The site on the transcriptional regulator MraZ, from Actinomycetota, poses a problem of mixed chemistry. Phenylalanine, leucine and valine side chains lie among arginines and acidic residues, so a binder has to cover nonpolar surface while accommodating charged groups that prefer water or a partner of opposite charge.

Target sequence: MLLGAFEHTIDDKSRLTLPAKFREALSGGVVLTYGMDGCLYCYPRADWERVVEQRLAGLDPFSREGRLMQRYFFGGASETEPDKQGRVVVPAALAKSVGLGREVVVAGVRDHLEVWGRDAWNEHLREIEGSAEHVAERLATQRD

Starting minibinder, 79 residues: SEEFQEKGDRVNDELTPRFIRMAEEGQAEKVADPDFLEREIEEGMREEGIDPERNRLMVRLLLFFIRWALRVWAERAAQ

Predicted starting complex, target first:
Amino acid sequence: MLLGAFEHTIDDKSRLTLPAKFREALSGGVVLTYGMDGCLYCYPRADWERVVEQRLAGLDPFSREGRLMQRYFFGGASETEPDKQGRVVVPAALAKSVGLGREVVVAGVRDHLEVWGRDAWNEHLREIEGSAEHVAERLATQRD
Amino acid sequence: SEEFQEKGDRVNDELTPRFIRMAEEGQAEKVADPDFLEREIEEGMREEGIDPERNRLMVRLLLFFIRWALRVWAERAAQ
């Protein structure tokens, strides 16, 4: 299970150092893809098909939403392997698509990592804090 | 990339209806065989000018999505 948020940088060769906590889980290779919220997702290659299946659960492959998700995975997916220092190359097109600069946050989200630009991460945290408060209020009112 | 997405979409859209028709025509066991599907995917990729050996991620994605579509189709056919 991948948890935690870590500040990192992308170096001059477009390489992202994976947090040490996650390196063993990702040592067999990673798949980088677009995230849903303006980040990159990084999946262990060994878990890639299972994670994709979970993300598509309940969707209809013949529906508009199902086809959009298929295109989303095709359009953004890039497979790579970490080097000996636990670094992975982030393709320039993927980094640009989500607005990554040099300063990034790598967050573990159970079965994958998310890679955010630092400013985008701070905006995402503010949104999460607001949504978490709203969800907590709804749960409190539904405990009848 | 956009080119990767477009190529994957074309191969997927070509093959999925063909496999469904094969299943409807009594060849369901054949399209359930992942080795058969992979061979057909690689051939479809070559027809689109895509080298399957240089594009193993596309092969894996196509196999996954086509099998997903076949499973959902089969569930509906069994209603």
């Amino acid at each position: 299970m991948l948890l935690g948020a870590f500040e990192h940088t992308i170096d001059d060769k477009s390489r992202l150092t994976l947090p040490a906590k996650f390196r063993e889980a990702l040592s067999g290779g990673v798949v980088l893809t677009y995230g849903m919220d303006g980040c990159l997702y990084c999946y262990p290659r060994a878990d890639w098909e299972r994670v994709v299946e979970q993300r598509l659960a309940g969707l209809d492959p013949f529906s508009r939403e199902g086809r959009l998700m298929q295109r989303y995975f095709f359009g953004g997916a890039s497979e790579t392997e970490p080097d000996k220092q636990g670094r992975v190359v982030v393709p320039a097109a993927l980094a640009k698509s989500v607005g990554l600069g040099r300063e990034v946050v790598v967050a573990g989200v159970r079965d994958h990592l998310e890679v955010w630009g630092r400013d985008a991460w701070n905006e995402h945290l503010r949104e999460i804090e607001g949504s978490a408060e709203h969800v907590a209020e709804r749960l409190a009112t539904q405990r009848d | 990339s956009e080119e990767f997405q477009e190529k994957g979409d074309r191969v997927n859209d070509e093959l999925t209806p063909r496999f469904i028709r094969m299943a409807e025509e009594g060849q369901a066991e054949k399209v359930a065989d992942p080795d058969f599907l992979e061979r057909e995917i690689e051939e479809g990729m070559r027809e689109e000018g895509i080298d399957p050996e240089r594009n193993r991620l596309m092969v894996r994605l196509l196999l996954f999505f086509i099998r997903w579509a076949l499973r959902v189709w089969a569930e509906r056919a069994a209603q």

The binder meets the target mainly through helices 1 and 4. Helix 1 lies against target Gln70, Arg71, Phe74 and Gly75. Helix 4 runs from the target strand around Ala77, past Phe74 and Leu56, to the loop carrying Asp60, Pro61 and Phe62.

All structures and outcomes here come from computed predictions, and no affinity is measured. Each round mutates the baseline, meaning the best design so far, and is compared with it.

## Round 1: Gln5, Arg60 and Ala69

Gln5→Gly + Arg60→Lys + Ala69→Leu gives a large predicted loss. In the baseline, binder Gln5 rests against target Arg71, Phe74 and Gly75, while on helix 4 Arg60 pairs with target Glu79 and Ala69 meets target Pro61 and Phe62. The variant has no reliable modelled placement. Glycine may loosen helix 1 and leucine may crowd the loop, but their effects cannot be separated.

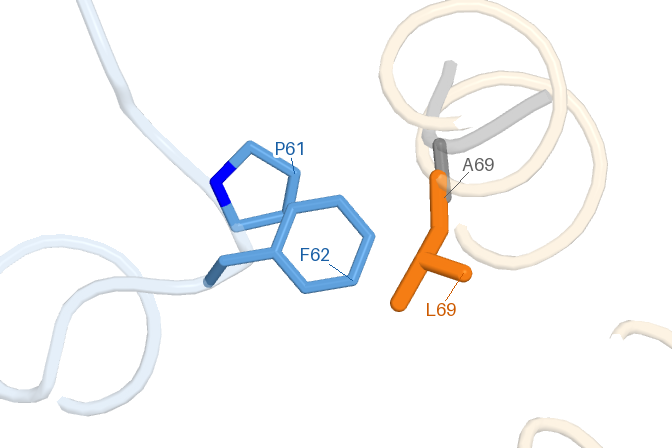
Ala69→Leu beside target Pro61 and Phe62, with the old side chain in gray, the new one in orange and target residues in blue. Here and below, any dashes link polar atoms that lie close in one sampled model; the discussion ignores those that don't recur across predictions.

## Round 2: Arg60

With Arg60→Lys alone, predicted binding is reduced. Lysine keeps the positive charge, so the salt bridge to target Glu79 may depend on arginine's longer reach or broader hydrogen-bonding group. The modelled complex is too uncertain to confirm this.

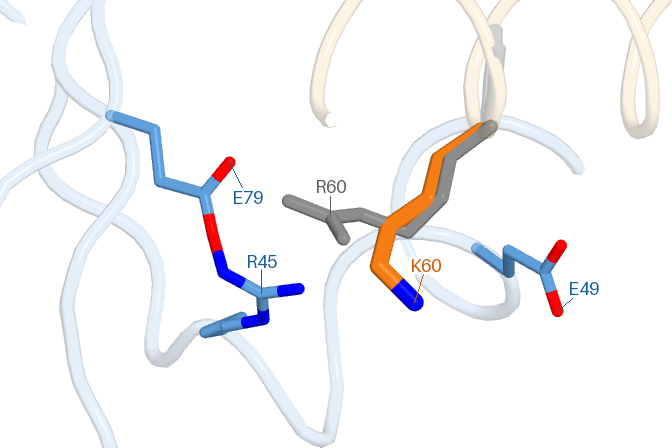
Arg60→Lys with target Arg45, Glu49 and Glu79.

## Round 3: Gln5

The predicted effect of Gln5→His is negative. A rigid ring may fit less easily than glutamine against target Arg71, Phe74 and Gly75 in this version of the binder, although no dependable structure shows where the histidine sits.

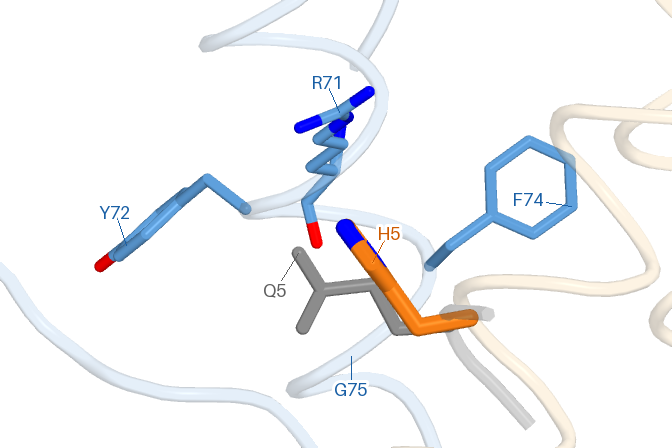
Gln5→His with target Arg71, Tyr72, Phe74 and Gly75.

## Round 4: Gly8

Gly8→Leu brings a predicted gain and enters the baseline. Glycine on helix 1 hardly reaches target Phe74, whereas leucine lies against the ring, probably burying more nonpolar surface and perhaps steadying the helix.

The surroundings adjust. Binder Met58 picks up target Phe74, and binder Leu61 trades that ring for target Val52. Binder Phe4 also gives up its packing against the ring, and binder Ser1 loses a backbone hydrogen bond to target Gly75.

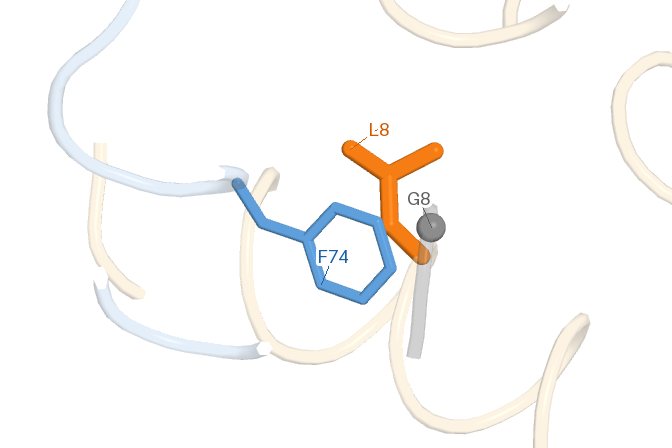
Gly8→Leu beside target Phe74.

## Round 5: Phe64, Phe65 and Trp68

Phe64→His + Phe65→Ser + Trp68→Phe sharply reduces predicted binding. These helix 4 aromatics all touch target Leu56 in the baseline. Phe64 also covers target Val52 and Glu53, Phe65 meets target Gln70, Phe73 and Phe74, and Trp68 reaches target Gln70 and the loop from Leu59 to Pro61. The variant cannot be placed with confidence, plausibly because so much nonpolar surface disappears at once.

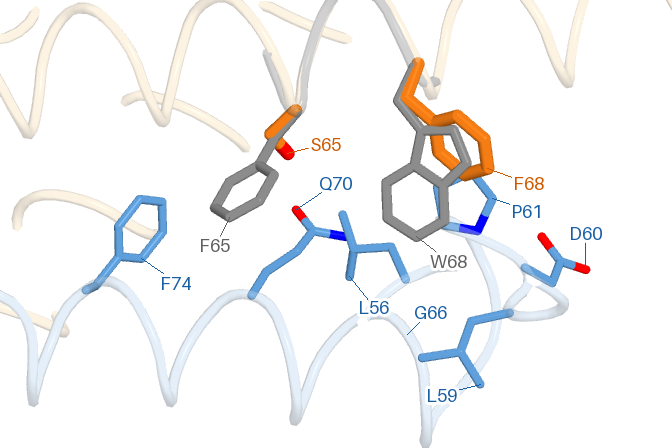
Trp68→Phe and Phe65→Ser, laid onto the earlier design's pose, near target Leu56, Pro61, Gln70 and Phe74.

## Round 6: Leu57

A large predicted loss follows Leu57→Ser. This helix 4 leucine nestles among target Val31, Trp48 and the strand from Ala77 to Glu79. Small, polar serine probably leaves that space unfilled, though its own contacts are uncertain.

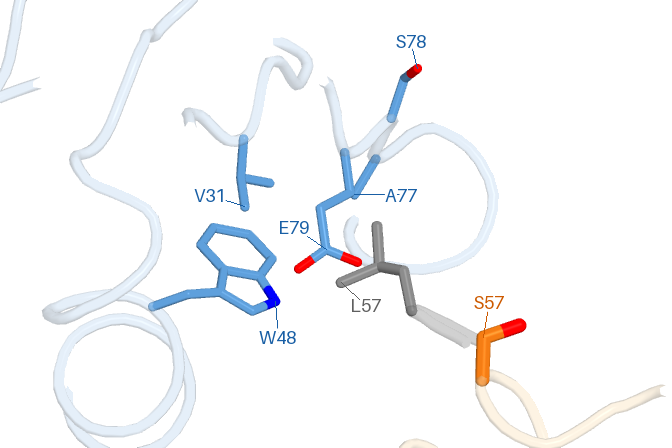
Leu57→Ser among target Val31, Trp48, Ala77, Ser78 and Glu79.

## Round 7: Phe65

Phe65→Tyr has a strongly negative predicted effect. The only addition is a hydroxyl, on a ring surrounded by target Leu56, Gln70, Phe73 and Phe74. No trustworthy pose emerges, but the hydroxyl may lack either room or a hydrogen-bonding partner to replace the water it sheds.

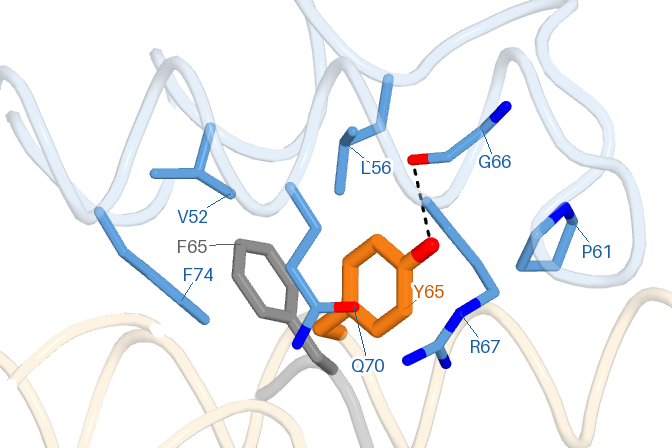
Phe65→Tyr with nearby target residues including Val52, Leu56, Gln70 and Phe74.

## Round 8: Phe65 again

Predicted binding is greatly reduced by Phe65→Leu. Leucine is nonpolar but smaller, and lacks the flat ring that meets target Phe73 and Phe74. The binder's placement is again unresolved, which suggests that hydrophobicity alone is insufficient here.

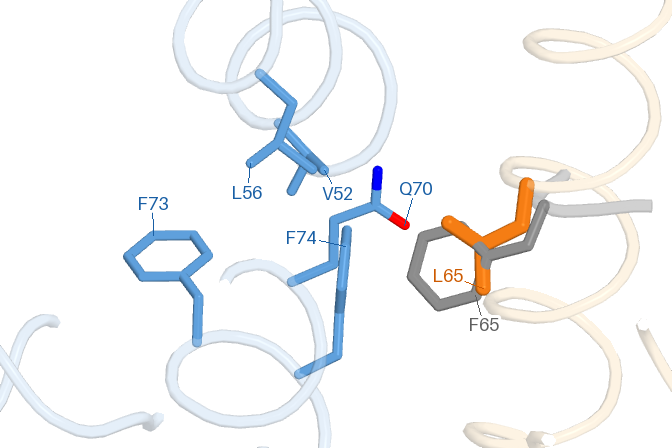
Phe65→Leu with target Val52, Leu56, Gln70, Phe73 and Phe74.

## Round 9: Met58, Phe65 and Trp68

Met58→Ser + Phe65→Ser + Trp68→His produces a large predicted loss. Binder Met58 touches target Phe74 and Ala77 in the baseline, and all three helix 4 residues become smaller and more polar. Lost packing is the likely cause, but the new contacts are unknown and no single mutation can be blamed.

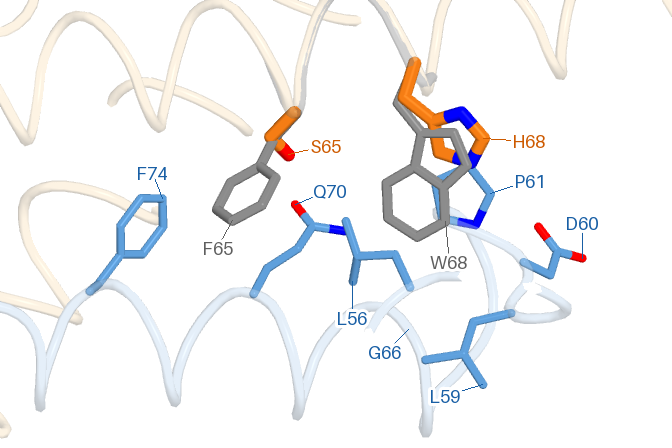
Trp68→His and Phe65→Ser, laid onto the earlier design's pose, near target Leu56, Pro61, Gln70 and Phe74.

## Round 10: Asp9

Asp9→Met produces a large predicted gain and is carried forward. Aspartate on helix 1 forms a salt bridge with target Arg71. Methionine gives up that charge pairing but stays against Arg71 and extends to target Arg67 and Phe74. Arginine has a hydrocarbon stem, and covering such stems along with the ring may be worth more than a salt bridge that competes with water.

Elsewhere, binder Leu61 gains target Trp48 and Phe74, and binder Phe64 gains target Glu49. Some contacts lapse, including a hydrogen bond from binder Gln5 to the backbone of target Arg71.

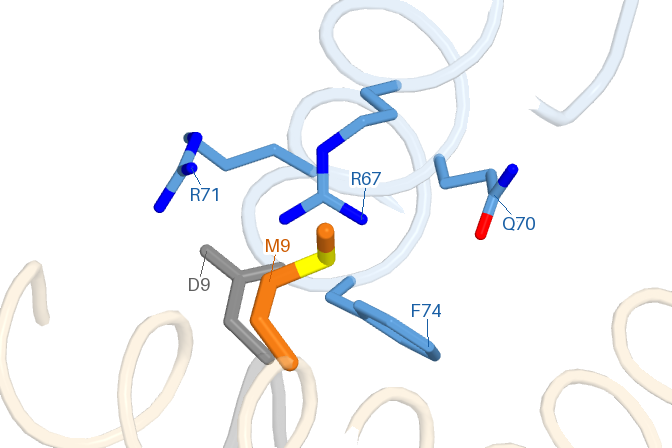
Asp9→Met with target Arg67, Gln70, Arg71 and Phe74.

## Round 11: Gln5, Phe64 and Trp73

With Gln5→His + Phe64→Ile + Trp73→Tyr, predicted binding is improved, and all three join the baseline. His5 keeps target Gly75 and exchanges target Arg71 for Phe74. Ile64 retains target Glu49 and Val52 but releases Glu53 and Leu56. Binder Trp73 only grazes target Phe62, and its replacement has no lasting contact. Meanwhile binder Arg60 moves its salt bridge from target Glu79 to Glu49.

The gain belongs to the combination. Gln5→His alone is a predicted loss in round 3, so either its effect depends on its neighbours or the other mutations outweigh it.

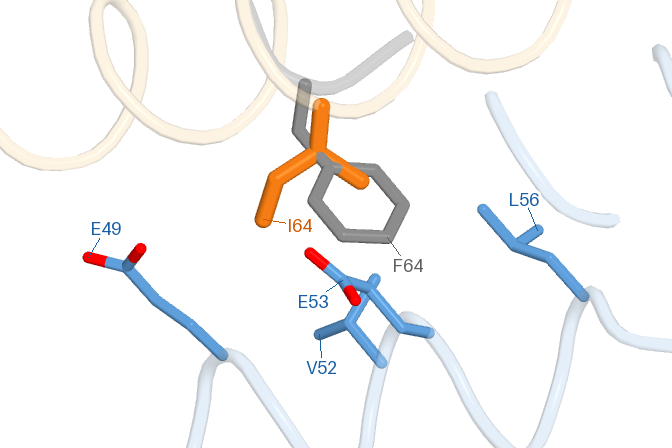
Phe64→Ile with target Glu49, Val52, Glu53 and Leu56.

## Round 12: Leu62

Leu62→Val leaves predicted binding essentially unchanged, and the baseline keeps leucine. Both side chains reach target Phe74 from helix 4, so the shorter one appears sufficient.

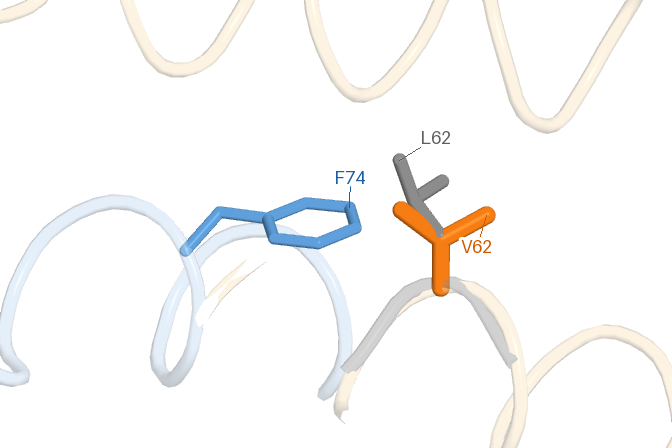
Leu62→Val beside target Phe74.

## Round 13: Phe4, Trp68 and Arg76

The predicted effect of Phe4→Ser + Trp68→His + Arg76→Tyr is strongly negative. Binder Phe4 only brushes target Phe74, and serine makes no stable contact. His68 hydrogen-bonds to the backbone of target Leu56 and Leu59 and still lies against Leu56 and Pro61, but loses tryptophan's packing with target Leu59, Asp60 and Gln70. On the same helix, Tyr76 replaces a salt bridge to target Asp60 with a marginal contact. The new hydrogen bonds apparently do not repay these combined losses.

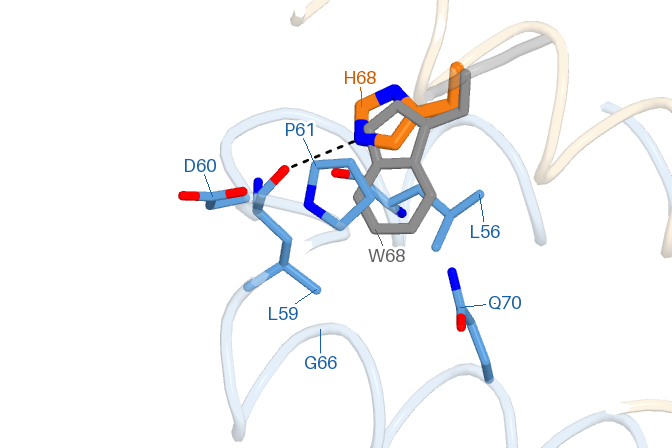
Trp68→His with target Leu56, Leu59, Asp60, Pro61, Gly66 and Gln70.

## Round 14: His5

His5→Ile has a roughly neutral predicted effect and is not kept. Isoleucine preserves the contacts with target Phe74 and Gly75 and adds target Arg71. An additional contact therefore need not mean a predicted gain.

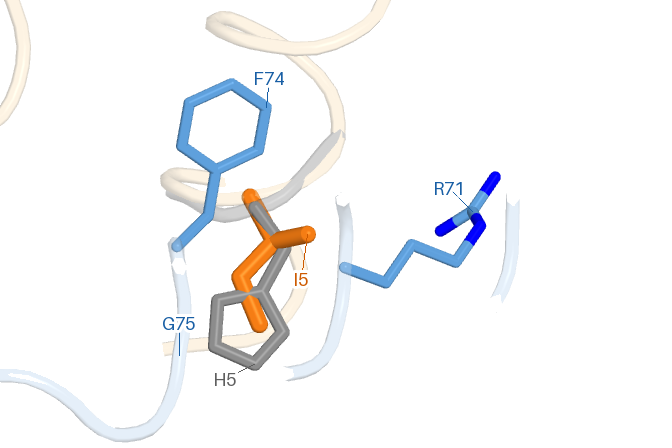
His5→Ile with target Arg71, Phe74 and Gly75.

## Round 15: Phe65 in the current baseline

Phe65→Leu, repeated on this baseline, gives a predicted loss. Leucine still touches target Leu56, Gln70 and Phe74 but misses Phe73. Binder Met9, Leu57 and Ile64 also lose target Arg67, Ser78 and Val52, respectively. The penalty is milder than in round 8, perhaps because the rest of the interface now holds the binder in place.

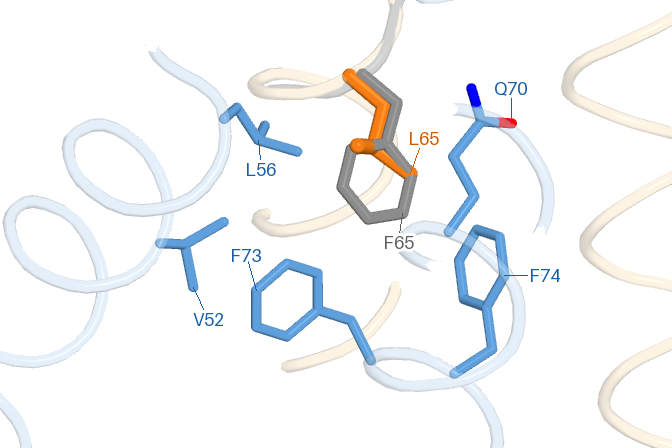
Phe65→Leu among target Val52, Leu56, Gln70, Phe73 and Phe74.

## Round 16: An amide at position 65

Phe65→Asn greatly reduces predicted binding. Asparagine keeps target Gln70 and Phe74 but reaches neither Leu56 nor Phe73. Binder Met58 gains target Ala77, while binder Met9 and Ile64 lose the same contacts as in round 15. The order of phenylalanine, then leucine, then asparagine is consistent with a pocket that needs nonpolar filling.

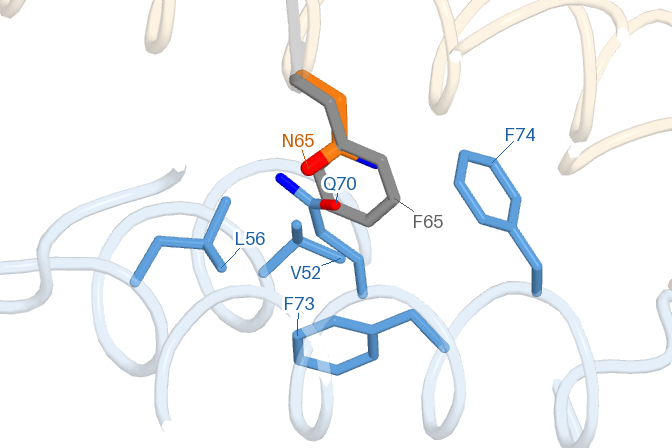
Phe65→Asn with target Val52, Leu56, Gln70, Phe73 and Phe74.

## Round 17: His5 again

After His5→Glu, predicted binding is about the same, so histidine stays. Glutamate swaps the packing against target Phe74 and Gly75 for a salt bridge with target Arg71, and the two arrangements seem to be of similar value.

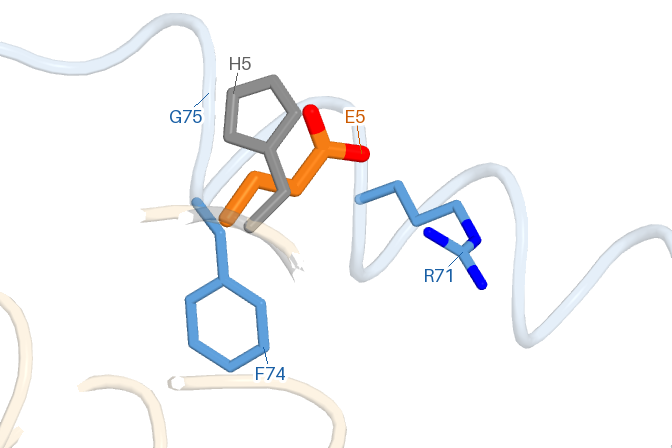
His5→Glu with target Arg71, Phe74 and Gly75.

## What the predictions favor

The best design overall is the round 11 variant, Gln5→His + Gly8→Leu + Asp9→Met + Phe64→Ile + Trp73→Tyr. It shows a large predicted gain over the start, and its interface is confidently modelled.

Its sequence: SEEFHEKLMRVNDELTPRFIRMAEEGQAEKVADPDFLEREIEEGMREEGIDPERNRLMVRLLLIFIRWALRVYAERAAQ

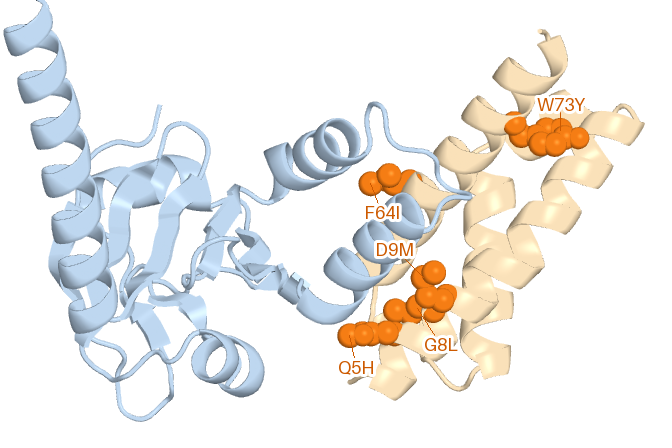
The whole final complex, with the target in pale blue, the binder in pale orange and the side chains that differ from the start as orange spheres.

The predictions favor surrounding target Phe74 with nonpolar side chains from both helices. On helix 1, this means leucine at position 8 and a long, flexible methionine at 9, which also lies along target Arg67 and Arg71. Helix 4 adds Met58, Leu61, Leu62 and Phe65.

Binder position 65 appears especially selective, since phenylalanine outranks tyrosine, leucine and asparagine. Position 57 favors leucine over a small polar residue, against target Trp48 and the adjacent strand. Binder Trp68 provides broad coverage of target Leu56 and the loop, and Ala69 sits close to target Pro61 and Phe62. Both seem worth keeping, although they are changed only in combinations.

Around this core, the model pairs binder Asp13 with target Arg67, binder Arg60 with target Glu49, and binder Arg76 with target Asp60. Arginine outranks lysine at position 60 in the starting design, though in the final one it sits near the like charge of target Arg45. There is more freedom elsewhere in the final binder: position 5 accepts histidine, isoleucine or glutamate, position 62 accepts valine, and position 64 does without an aromatic ring.

The predictions argue against leaving binder position 8 without a side chain, keeping aspartate at 9 merely for its salt bridge, shrinking or hydroxylating Phe65, and placing small polar residues on the nonpolar face of helix 4.